User: The target is Mediator of RNA polymerase II transcription subunit 20 (mdt-20) from Caenorhabditis briggsae: MGVSWVFEAEQTAKSVERILEGIGAELMGQFQVDVIPYNPATPSTDYATNIVMHHSKCPQSTFSICPKTDFRVSPKAVCDRGFDLILGKLAGGLVIDNAGKIEINGNEYNIHSDWTVRVGTATQGTTVKGVVVEVEYDPTVIIVQCREMMAEFIKQVFNKYHETQPEIFKITEKPERYSTLDTMWQYLQIAAKLRKKT

The starting antibody Fv is: VH: EVQLVQSGAEVKKPGATVKISCKVSGYTFTDYYMNWVQQAPGKGLEWMGWVDPEDGETDVAEKFQGRVTITADTSTDTAYMELSSLRSEDTAVYYCARDLYFWGSYFDYWGQGTTVTVSS VL: DIQMTQSPSSLSASVGDRVTITCKASQSISSYVDWYQQKPGKAPKLLIYDASSLQSGVPSRFSGSGSGTDFTFTISSLQPEDIATYYCQQSYSTPYTFGGGTKVEIK

A model of the two together, with the target as the first chain:
């Protein structure tokens, strides 16, 4: 996976997809991201809510984040798919919160082979919470090489959203390799905000 | 120590506007959401809305839509709630309250409250 | 909007009694319920978050339980300083909503 810029769209998923189709984007299939809270079974100063996440484009991976104030101080890990089974077997540890889960389901598009755009509807239970768009530039994992180009792409395609860069794009004293965890952090931040909206 | 200090009591006429401040100290203002809660005399608590001081995004309960503006000033670490077109039923105590967790919305610290009295 | 039906609206009990207050949500809200204590003329004070987690500095005689739609707040041994109004609040989705409150008095 390359560098991704994830944002909430104000339009419906179908409106966003019409924009993509209008510029010649090719539908490549479906995608899913889920954001699953696991809460401490008992009150403890040593345990905190753990957010377990999956992205359908990384089917062998489970992402685990304990969200703190920002990315740099938040404990995080990439695990294999067996991690969910281990969590379910930990007596007295963490309890899954299915009702607090955010699911993002939608379609994936390709534009000129270098760009992948994912458009999904976020739901909590049966409630639609919003529309999430992921723009991925596939050829690099170095943010500084592509962030200005990605902003221009978003401006040209959507004429909006390009002015608010993801937090992860601002954390650069030097070039850093972008990882899938950086994408999942963006999904986490958006999911957290969507839960707080009416 | 975390403190939320609100502006003083206000007496207003119907149709006026009130703006209540909530100045924070003892924590990083932009790391937490700020909420506003109304409590009419002898009544329960009613959520009005929140602001994210990091980017200024807000959400306002439908009951208050069009009359309430919730803002944050990061240069002074102060949140504001402005209520316009005041009516007698807006007579209440107004609280600011901080959200503790990134994932979740419970109010761990509250301002002392600001009494607004709307009378002719 | 999620309605929180809190009962009883008031109660009187003796010092040392076990006090139980309930809240029922109009839909499943997992464990996203918080409990607040409010003394006259004061701001609410958080006691319990996420249905059962005790806030730092809160005496252990306060507890909470429940999941889904039915939630319970308990004072295991009522003390004179516990005279207050208690509110549940759902934090599952906006608009955040409070129960109607329970006024607790000493006989």
């Amino acid at each position: 996976m390359g560098v991704s810029w994830v944002f909430e769209a104000e339009q419906t998923a179908k409106s966003v997809e019409r924009i993509l189709e209008g510029i010649g984007a090719e539908l490549m299939g479906q995608f899913q991201v889920d954001v699953i809270p696991y809460n401490p079974a008992t009150p403890s100063t040593d345990y905190a809510t753990n957010i377990v996440m999956h992205h359908s484009k990384c089917p062998q991976s489970t992402f685990s984040i304990c969200p703190k104030t920002d990315f740099r101080v938040s404990p995080k890990a990439v695990c294999d798919r067996g991690f969910d089974l281990i969590l379910g077997k930990l007596a007295g540890g963490l309890v899954i919160d299915n009702a607090g889960k955010i699911e993002i389901n939608g379609n994936e598009y390709n534009i000129h082979s270098d760009w992948t755009v994912r458009v999904g509807t976020a739901t909590q239970g049966t409630t639609v919470k919003g529309v999430v768009v992921e723009v991925e530039y596939d050829p690099t994992v170095i943010i500084v090489q592509c962030r200005e180009m990605m902003a221009e792409f978003i401006k040209q395609v959507f004429n909006k959203y390009h002015e608010t860069q993801p937090e992860i794009f601002k954390i650069t004293e030097k070039p850093e390799r972008y990882s899938t965890l950086d994408t999942m952090w963006q999904y986490l931040q958006i999911a957290a905000k969507l839960r707080k909206k009416t | 120590e975390v403190q939320l200090v609100q502006s003083g009591a206000e007496v207003k006429k119907p149709g006026a506007t009130v703006k209540i401040s909530c100045k924070v100290s003892g924590y990083t203002f932009t790391d937490y959401y700020m909420n506003w809660v109304q409590q009419a005399p002898g009544k329960g608590l009613e959520w009005m809305g929140w602001v994210d001081p990091e980017d200024g995004e807000t959400d306002v309960a439908e009951k208050f839509q069009g009359r309430v503006t919730i803002t944050a000033d990061t240069s002074t670490d102060t949140a504001y709630m402005e209520l316009s077109s005041l009516r007698s039923e807006d007579t209440a105590v107004y609280y600011c309250a901080r959200d503790l967790y990134f994932w979740g919305s419970y109010f761990d610290y509250w301002g002392q409250g600001t009494t607004v009295t709307v009378s002719s | 909007d999620i309605q929180m039906t809190q009962s009883p609206s008031s109660l009187s009990a003796s010092v040392g009694d076990r006090v139980t207050i309930t809240c029922k949500a109009s839909q499943s809200i997992s464990s996203y319920v918080d409990w607040y204590q409010q003394k006259p003329g004061k701001a609410p004070k958080l006691l319990i978050y996420d249905a059962s987690s005790l806030q730092s500095g809160v005496p252990s005689r306060f507890s909470g339980s429940g999941s889904g739609t039915d939630f319970t707040f308990t004072i295991s041994s009522l003390q004179p300083e516990d005279i207050a109004t208690y509110y549940c609040q759902q934090s599952y989705s906006t608009p955040y909503t409070f129960g109607g409150g329970t006024k607790v008095e000493i006989k």

Where does it sit?

Expert: It covers a helix bearing Lys193, Arg195 and Lys196, with H:Trp103 lying between that helix and the strand residues Val35, Pro37 and Ile51. Antibody residues carry H: or L: and are numbered sequentially along each chain; target residues have no prefix. All structures and binding changes here are computed, not measured. Each mutant is compared with the template, the best design so far.

User: H:Phe102 rests against Pro67, Leu188 and Gln189. Suppose H:p.Phe102Tyr is introduced. What happens to binding?

Expert: Probably little change, so the template stays. The ring keeps similar packing, and its hydroxyl hydrogen-bonds to the Lys68 backbone, perhaps only repaying the cost of shedding water.

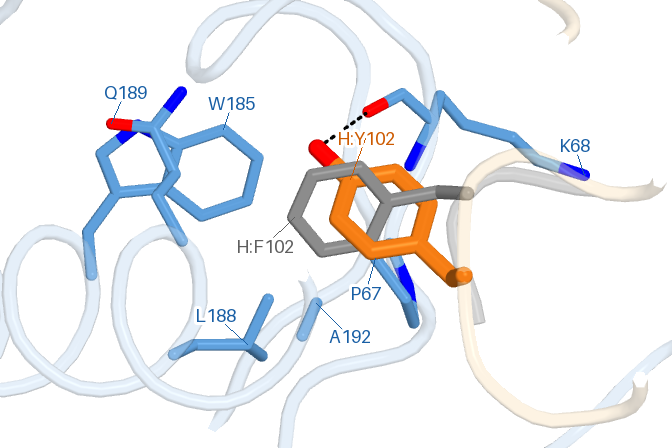
H:p.Phe102Tyr near Pro67, Lys68 and Leu188, with the old side chain gray, the new orange and target residues blue. Each close-up shows one of several predicted models, with close polar atoms joined by dashes; a bond that most other predictions lack is treated as absent in the text.

User: H:Ser105 and the H:Gly104 backbone hydrogen-bond to Lys196. True or false: H:p.Gly104Ser with H:p.Ser105Glu boosts affinity.

Expert: False; predicted affinity stays level, and neither is kept. H:Glu105 forms a salt bridge with Lys196, but H:Ser104 loses the backbone bond, so the effects may cancel.

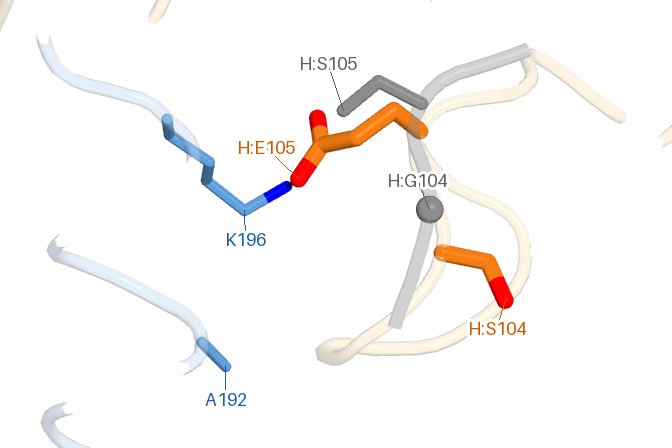
H:p.Gly104Ser and H:p.Ser105Glu beside Ala192 and Lys196.

User: L:Asp50 has no steady target contact. Is the interaction reinforced by L:p.Asp50Ala plus H:p.Phe102Tyr, at the ring touching Pro67?

Expert: No, likely undermined, so both are dropped. H:Tyr102 meets Pro67, Trp185 and Leu188, while L:Ala50 makes no lasting contact. Tyrosine alone is neutral, which implicates the alanine here, though the contacts do not explain why.

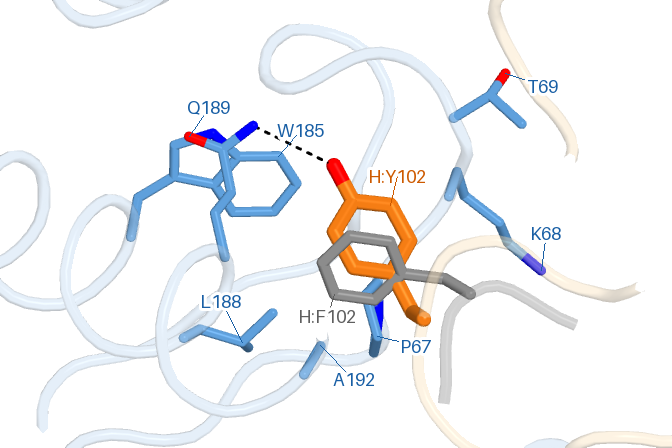
H:p.Phe102Tyr among Pro67, Trp185 and Leu188.

User: H:Asp55 forms a salt bridge with Lys193. What would H:p.Asp55Glu do?

Expert: Binding would probably weaken greatly, so aspartate stays. The longer side chain may fit poorly among the acids around Lys193, but this mutant cannot be placed reliably on the target, leaving the reason uncertain.

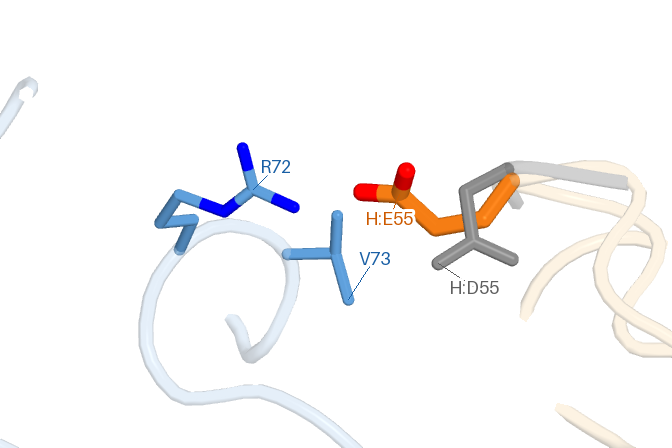
H:p.Asp55Glu with Arg72 and Val73, the old binder overlaid on the new pose.

User: H:Glu54 has no stable contact, while H:Phe102 touches Pro67, Leu188 and Gln189. True or false: H:p.Glu54Asn with H:p.Phe102Tyr raises affinity.

Expert: True, predicted affinity goes up, and this becomes the template. H:Tyr102 hydrogen-bonds to Gln189 and the Lys68 backbone, and H:Asp31 to Thr69. H:Asn54 makes no steady contact, yet tyrosine alone brings no gain, so removing a charge from this acidic loop may help indirectly.

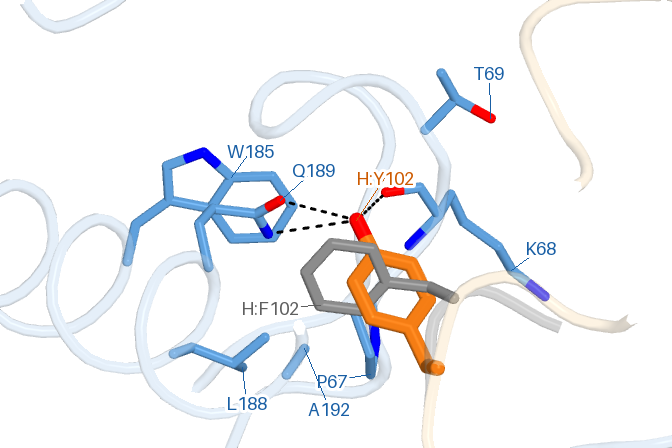
H:p.Phe102Tyr with Lys68, Gln189 and Ala192.

User: H:Asp55 pairs with Lys193 and H:Asp99 with Lys196; L:Ser30 grazes Asp97 and Ala99, and L:Ser53 lies against Pro43. Do H:p.Asp55Trp, H:p.Asp99Glu, L:p.Ser30Met and L:p.Ser53Val reinforce the interaction?

Expert: No, they likely undermine it severely, and none is kept. The pose shifts, putting H:Trp55 against Phe7, Tyr161 and His162. H:Glu99 retains its salt bridge, L:Met30 meets Asp97, and L:Val53 brushes Tyr47. Losing the Lys193 pairing is a plausible cause, though it is not isolated.

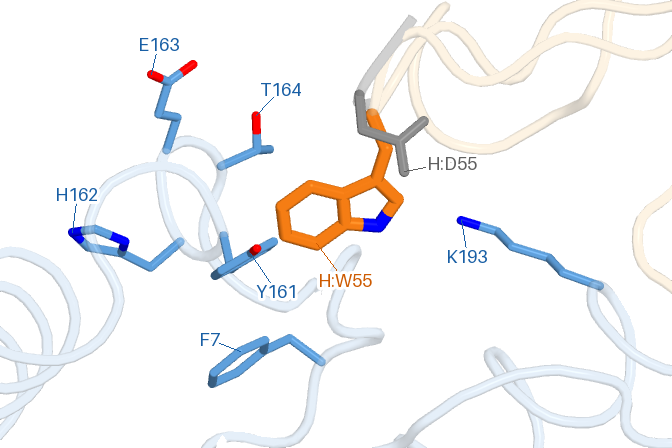
H:p.Asp55Trp with Phe7, Tyr161, His162 and Lys193, the old binder overlaid on the new pose.

User: H:Ser105 hydrogen-bonds to Lys196; H:Asn54, L:Asp50 and L:Ser93 lack steady contacts. Suppose H:p.Asn54Arg, H:p.Ser105Asp, L:p.Asp50Ala and L:p.Ser93Glu come together. What happens?

Expert: Binding likely improves greatly, and all four enter the template. H:Asp105 forms salt bridges with both Arg195 and Lys196. H:Arg54 skims Thr69 and Gln189, L:Glu93 skims Thr127, and L:Ala50 stays clear. One acid pairing with two basic residues is an attractive explanation, but no single mutation can take the credit.

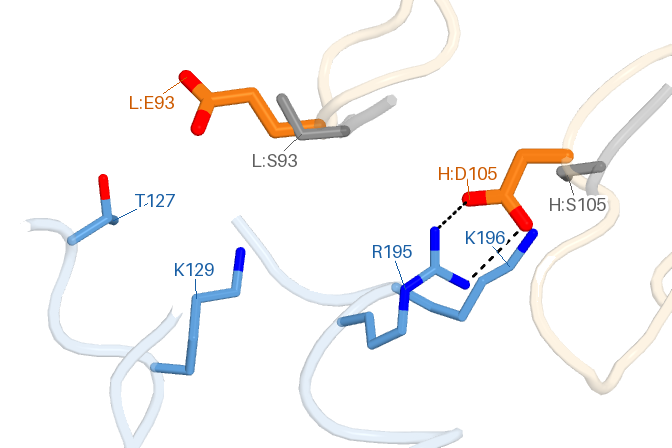
H:p.Ser105Asp and L:p.Ser93Glu with Thr127, Lys129, Arg195 and Lys196.

User: H:Leu100 just reaches Lys196, and H:Tyr101 just reaches Ala192. True or false: H:p.Leu100Arg with H:p.Tyr101Pro boosts affinity.

Expert: False; computed affinity stays level, and the template stands. H:Arg100 leans on Tyr47 and bonds to Lys196 through its own backbone, while H:Pro101 makes only glancing contact. Losses elsewhere, including the bond from L:Tyr96 to Lys196, may offset this.

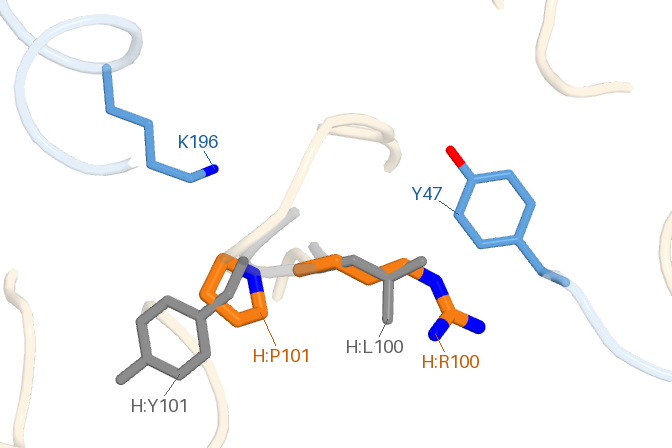
H:p.Leu100Arg and H:p.Tyr101Pro near Tyr47 and Lys196.

User: H:Asp31 touches and hydrogen-bonds to Thr69. Is the interaction reinforced by H:p.Asp31His?

Expert: No, likely undermined, so aspartate remains. Histidine bonds to the Thr69 backbone, but H:Tyr33 and H:Asp52 lose their packing against Lys193, and H:Trp50 loses its bond to Lys196. The bulkier ring may disturb the neighboring hold on the helix.

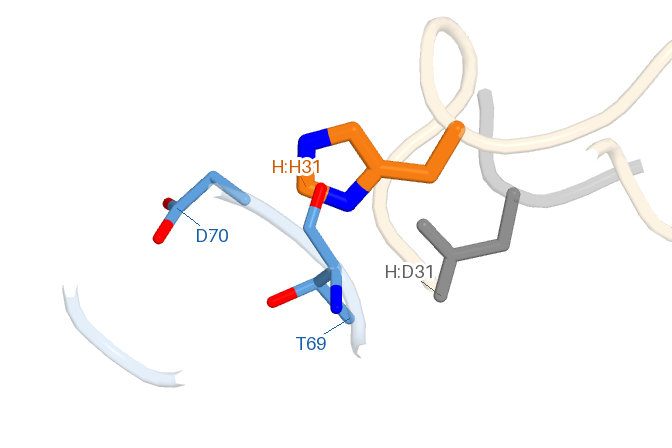
H:p.Asp31His beside Thr69 and Asp70.

User: L:Glu93 grazes Thr127; H:Gly104, H:Tyr106 and the framework residue H:Val60 have no firm contacts. What would H:p.Val60Tyr, H:p.Gly104Ser, H:p.Tyr106Trp and L:p.Glu93Asp do?

Expert: Probably very little, and the template is unchanged. L:Asp93 gains a salt bridge with Lys129, apparently too little in this combination. H:Tyr60 brushes Thr198, H:Ser104 brushes Thr49, and H:Trp106 finds no steady partner.

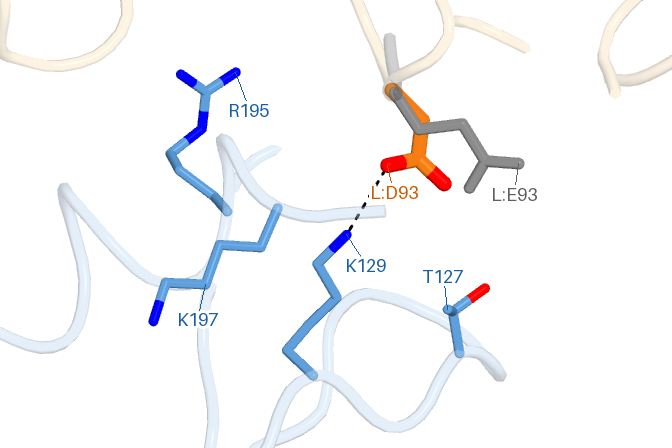
L:p.Glu93Asp near Thr127 and Lys129.

User: H:Tyr101 lightly touches Ala192, L:Glu93 lightly touches Thr127, and H:Gly104 is free. True or false: H:p.Tyr101Phe, H:p.Gly104Ser and L:p.Glu93Asp raise affinity.

Expert: False; expected affinity stays level, so none is adopted. The Lys129 bridge recurs, H:Ser104 skims Thr49, and H:Phe101 has no stable contact. H:Arg54 now approaches the like-charged Lys193, possibly cancelling any gain.

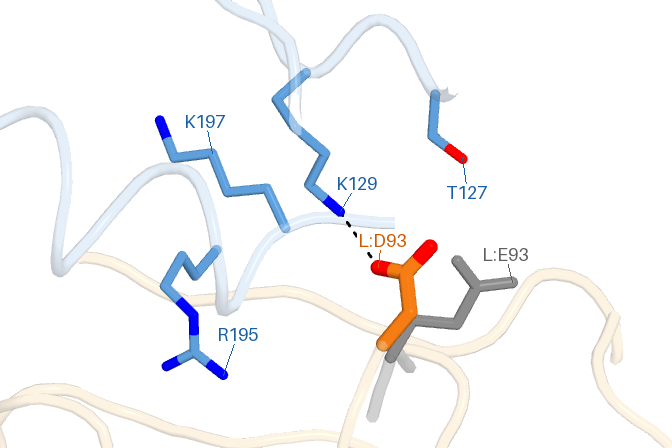
L:p.Glu93Asp with Lys129, Arg195 and Lys197.

User: H:Leu100, H:Tyr101 and L:Glu93 graze Lys196, Ala192 and Thr127 respectively, and H:Tyr106 has no partner. Do H:p.Leu100Arg, H:p.Tyr101Pro, H:p.Tyr106Trp and L:p.Glu93Asp reinforce the interaction?

Expert: Yes, they likely do, making this the template. H:Arg100 and H:Trp106 both press against Tyr47, the arginine also bonding to its backbone. L:Asp93 pairs with Lys129, while H:Pro101 remains peripheral. Each mutation also appears in a neutral mutant, suggesting cooperation, perhaps from two flat side chains enclosing Tyr47.

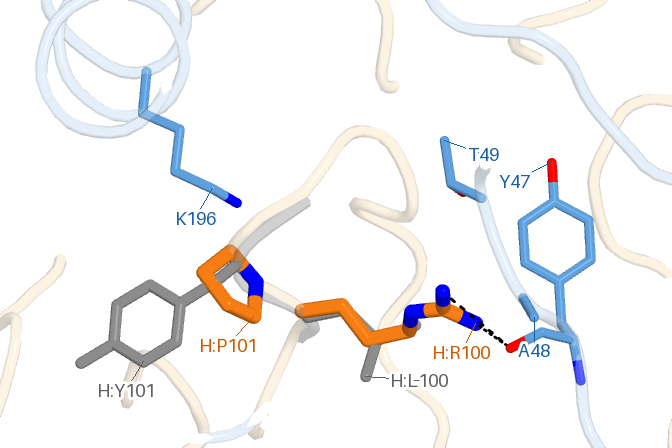
H:p.Leu100Arg and H:p.Tyr101Pro with Tyr47, Thr49 and Lys196.

User: H:Trp106 now contacts Tyr47; H:Val60 and H:Gly104 touch nothing steadily. Suppose H:p.Val60Tyr, H:p.Gly104Tyr and H:p.Trp106Tyr are introduced. What follows?

Expert: Binding probably weakens, so the template holds. H:Tyr104 hydrogen-bonds to Asn39 and Asp97, but neither H:Tyr60 nor H:Tyr106 engages the target. Lost tryptophan packing, or added bulk at H:104, may outweigh the new bonds.

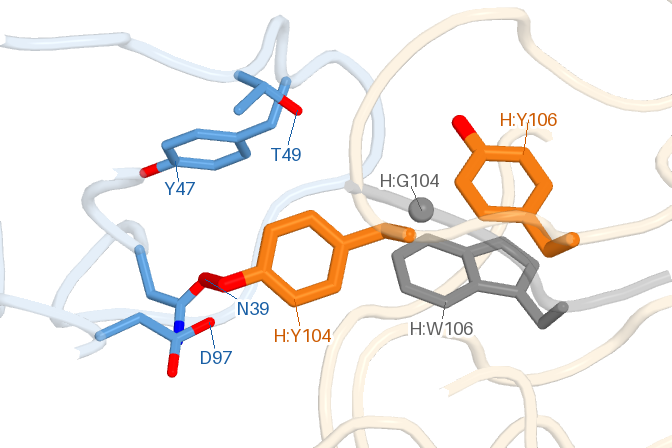
H:p.Gly104Tyr and H:p.Trp106Tyr with Asn39, Tyr47 and Asp97.

User: Of those same three residues, only H:Trp106 touches the target. True or false: H:p.Val60Tyr, H:p.Gly104Asn and H:p.Trp106Tyr boost affinity.

Expert: False; predicted affinity dips slightly, and none is kept. H:Asn104 bonds to Asn39 and Tyr47 and lies against the latter, while both new tyrosines stay unengaged. Only H:104 differs from the previous mutant, so the smaller asparagine seems better tolerated, perhaps partly replacing the Tyr47 contact.

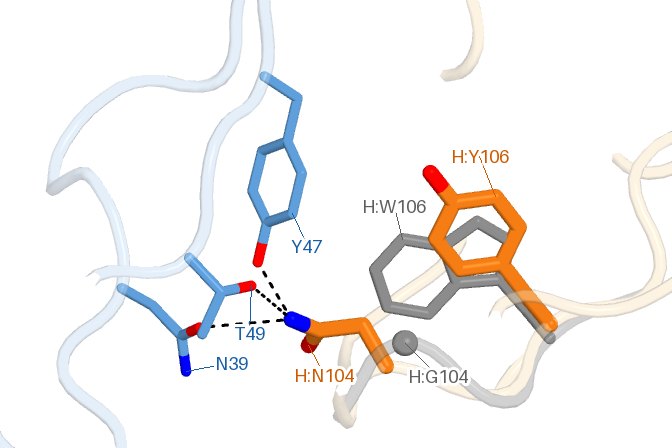
H:p.Gly104Asn and H:p.Trp106Tyr with Asn39, Tyr47 and Thr49.

User: Which design is best overall?

Expert: The current template, predicted to bind far better than the start. It carries H:p.Glu54Arg, H:p.Leu100Arg, H:p.Tyr101Pro, H:p.Phe102Tyr, H:p.Ser105Asp, H:p.Tyr106Trp, L:p.Asp50Ala and L:p.Ser93Asp.

Its sequence is: VH: EVQLVQSGAEVKKPGATVKISCKVSGYTFTDYYMNWVQQAPGKGLEWMGWVDPRDGETDVAEKFQGRVTITADTSTDTAYMELSSLRSEDTAVYYCARDRPYWGDWFDYWGQGTTVTVSS VL: DIQMTQSPSSLSASVGDRVTITCKASQSISSYVDWYQQKPGKAPKLLIYAASSLQSGVPSRFSGSGSGTDFTFTISSLQPEDIATYYCQQSYDTPYTFGGGTKVEIK

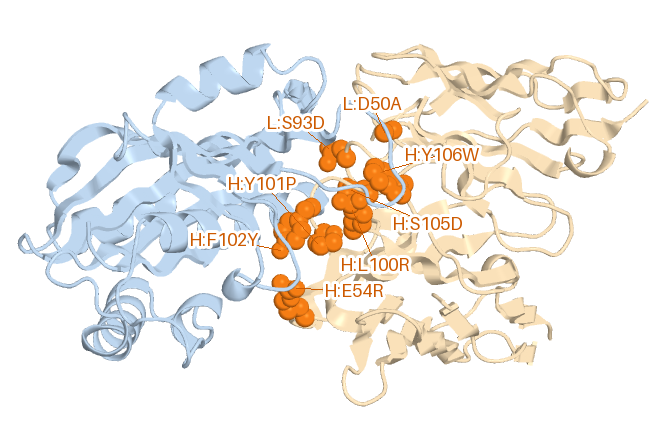
The final complex, with the target pale blue, the binder pale orange and side chains that differ from the start as orange spheres.

User: What does this target want from a binder?

Expert: The predictions favor acids facing its basic residues: H:Asp52, H:Asp55 and H:Glu57 at Lys193, H:Asp99 at Lys196, H:Asp105 between Arg195 and Lys196, and possibly L:Asp93 at Lys129. They also favor an aromatic ring at H:102 against Pro67, and H:Arg100 with H:Trp106 against Tyr47. H:Trp103 covers the hydrophobic patch and L:Thr94 hydrogen-bonds to the target's tail, although neither is varied.

They disfavor lengthening H:Asp55, histidine at H:31, and enlarging H:Gly104 while giving up H:Trp106. The predicted gains all come from combinations, so an extra hydrogen bond or salt bridge is best judged alongside what its neighbors gain or lose.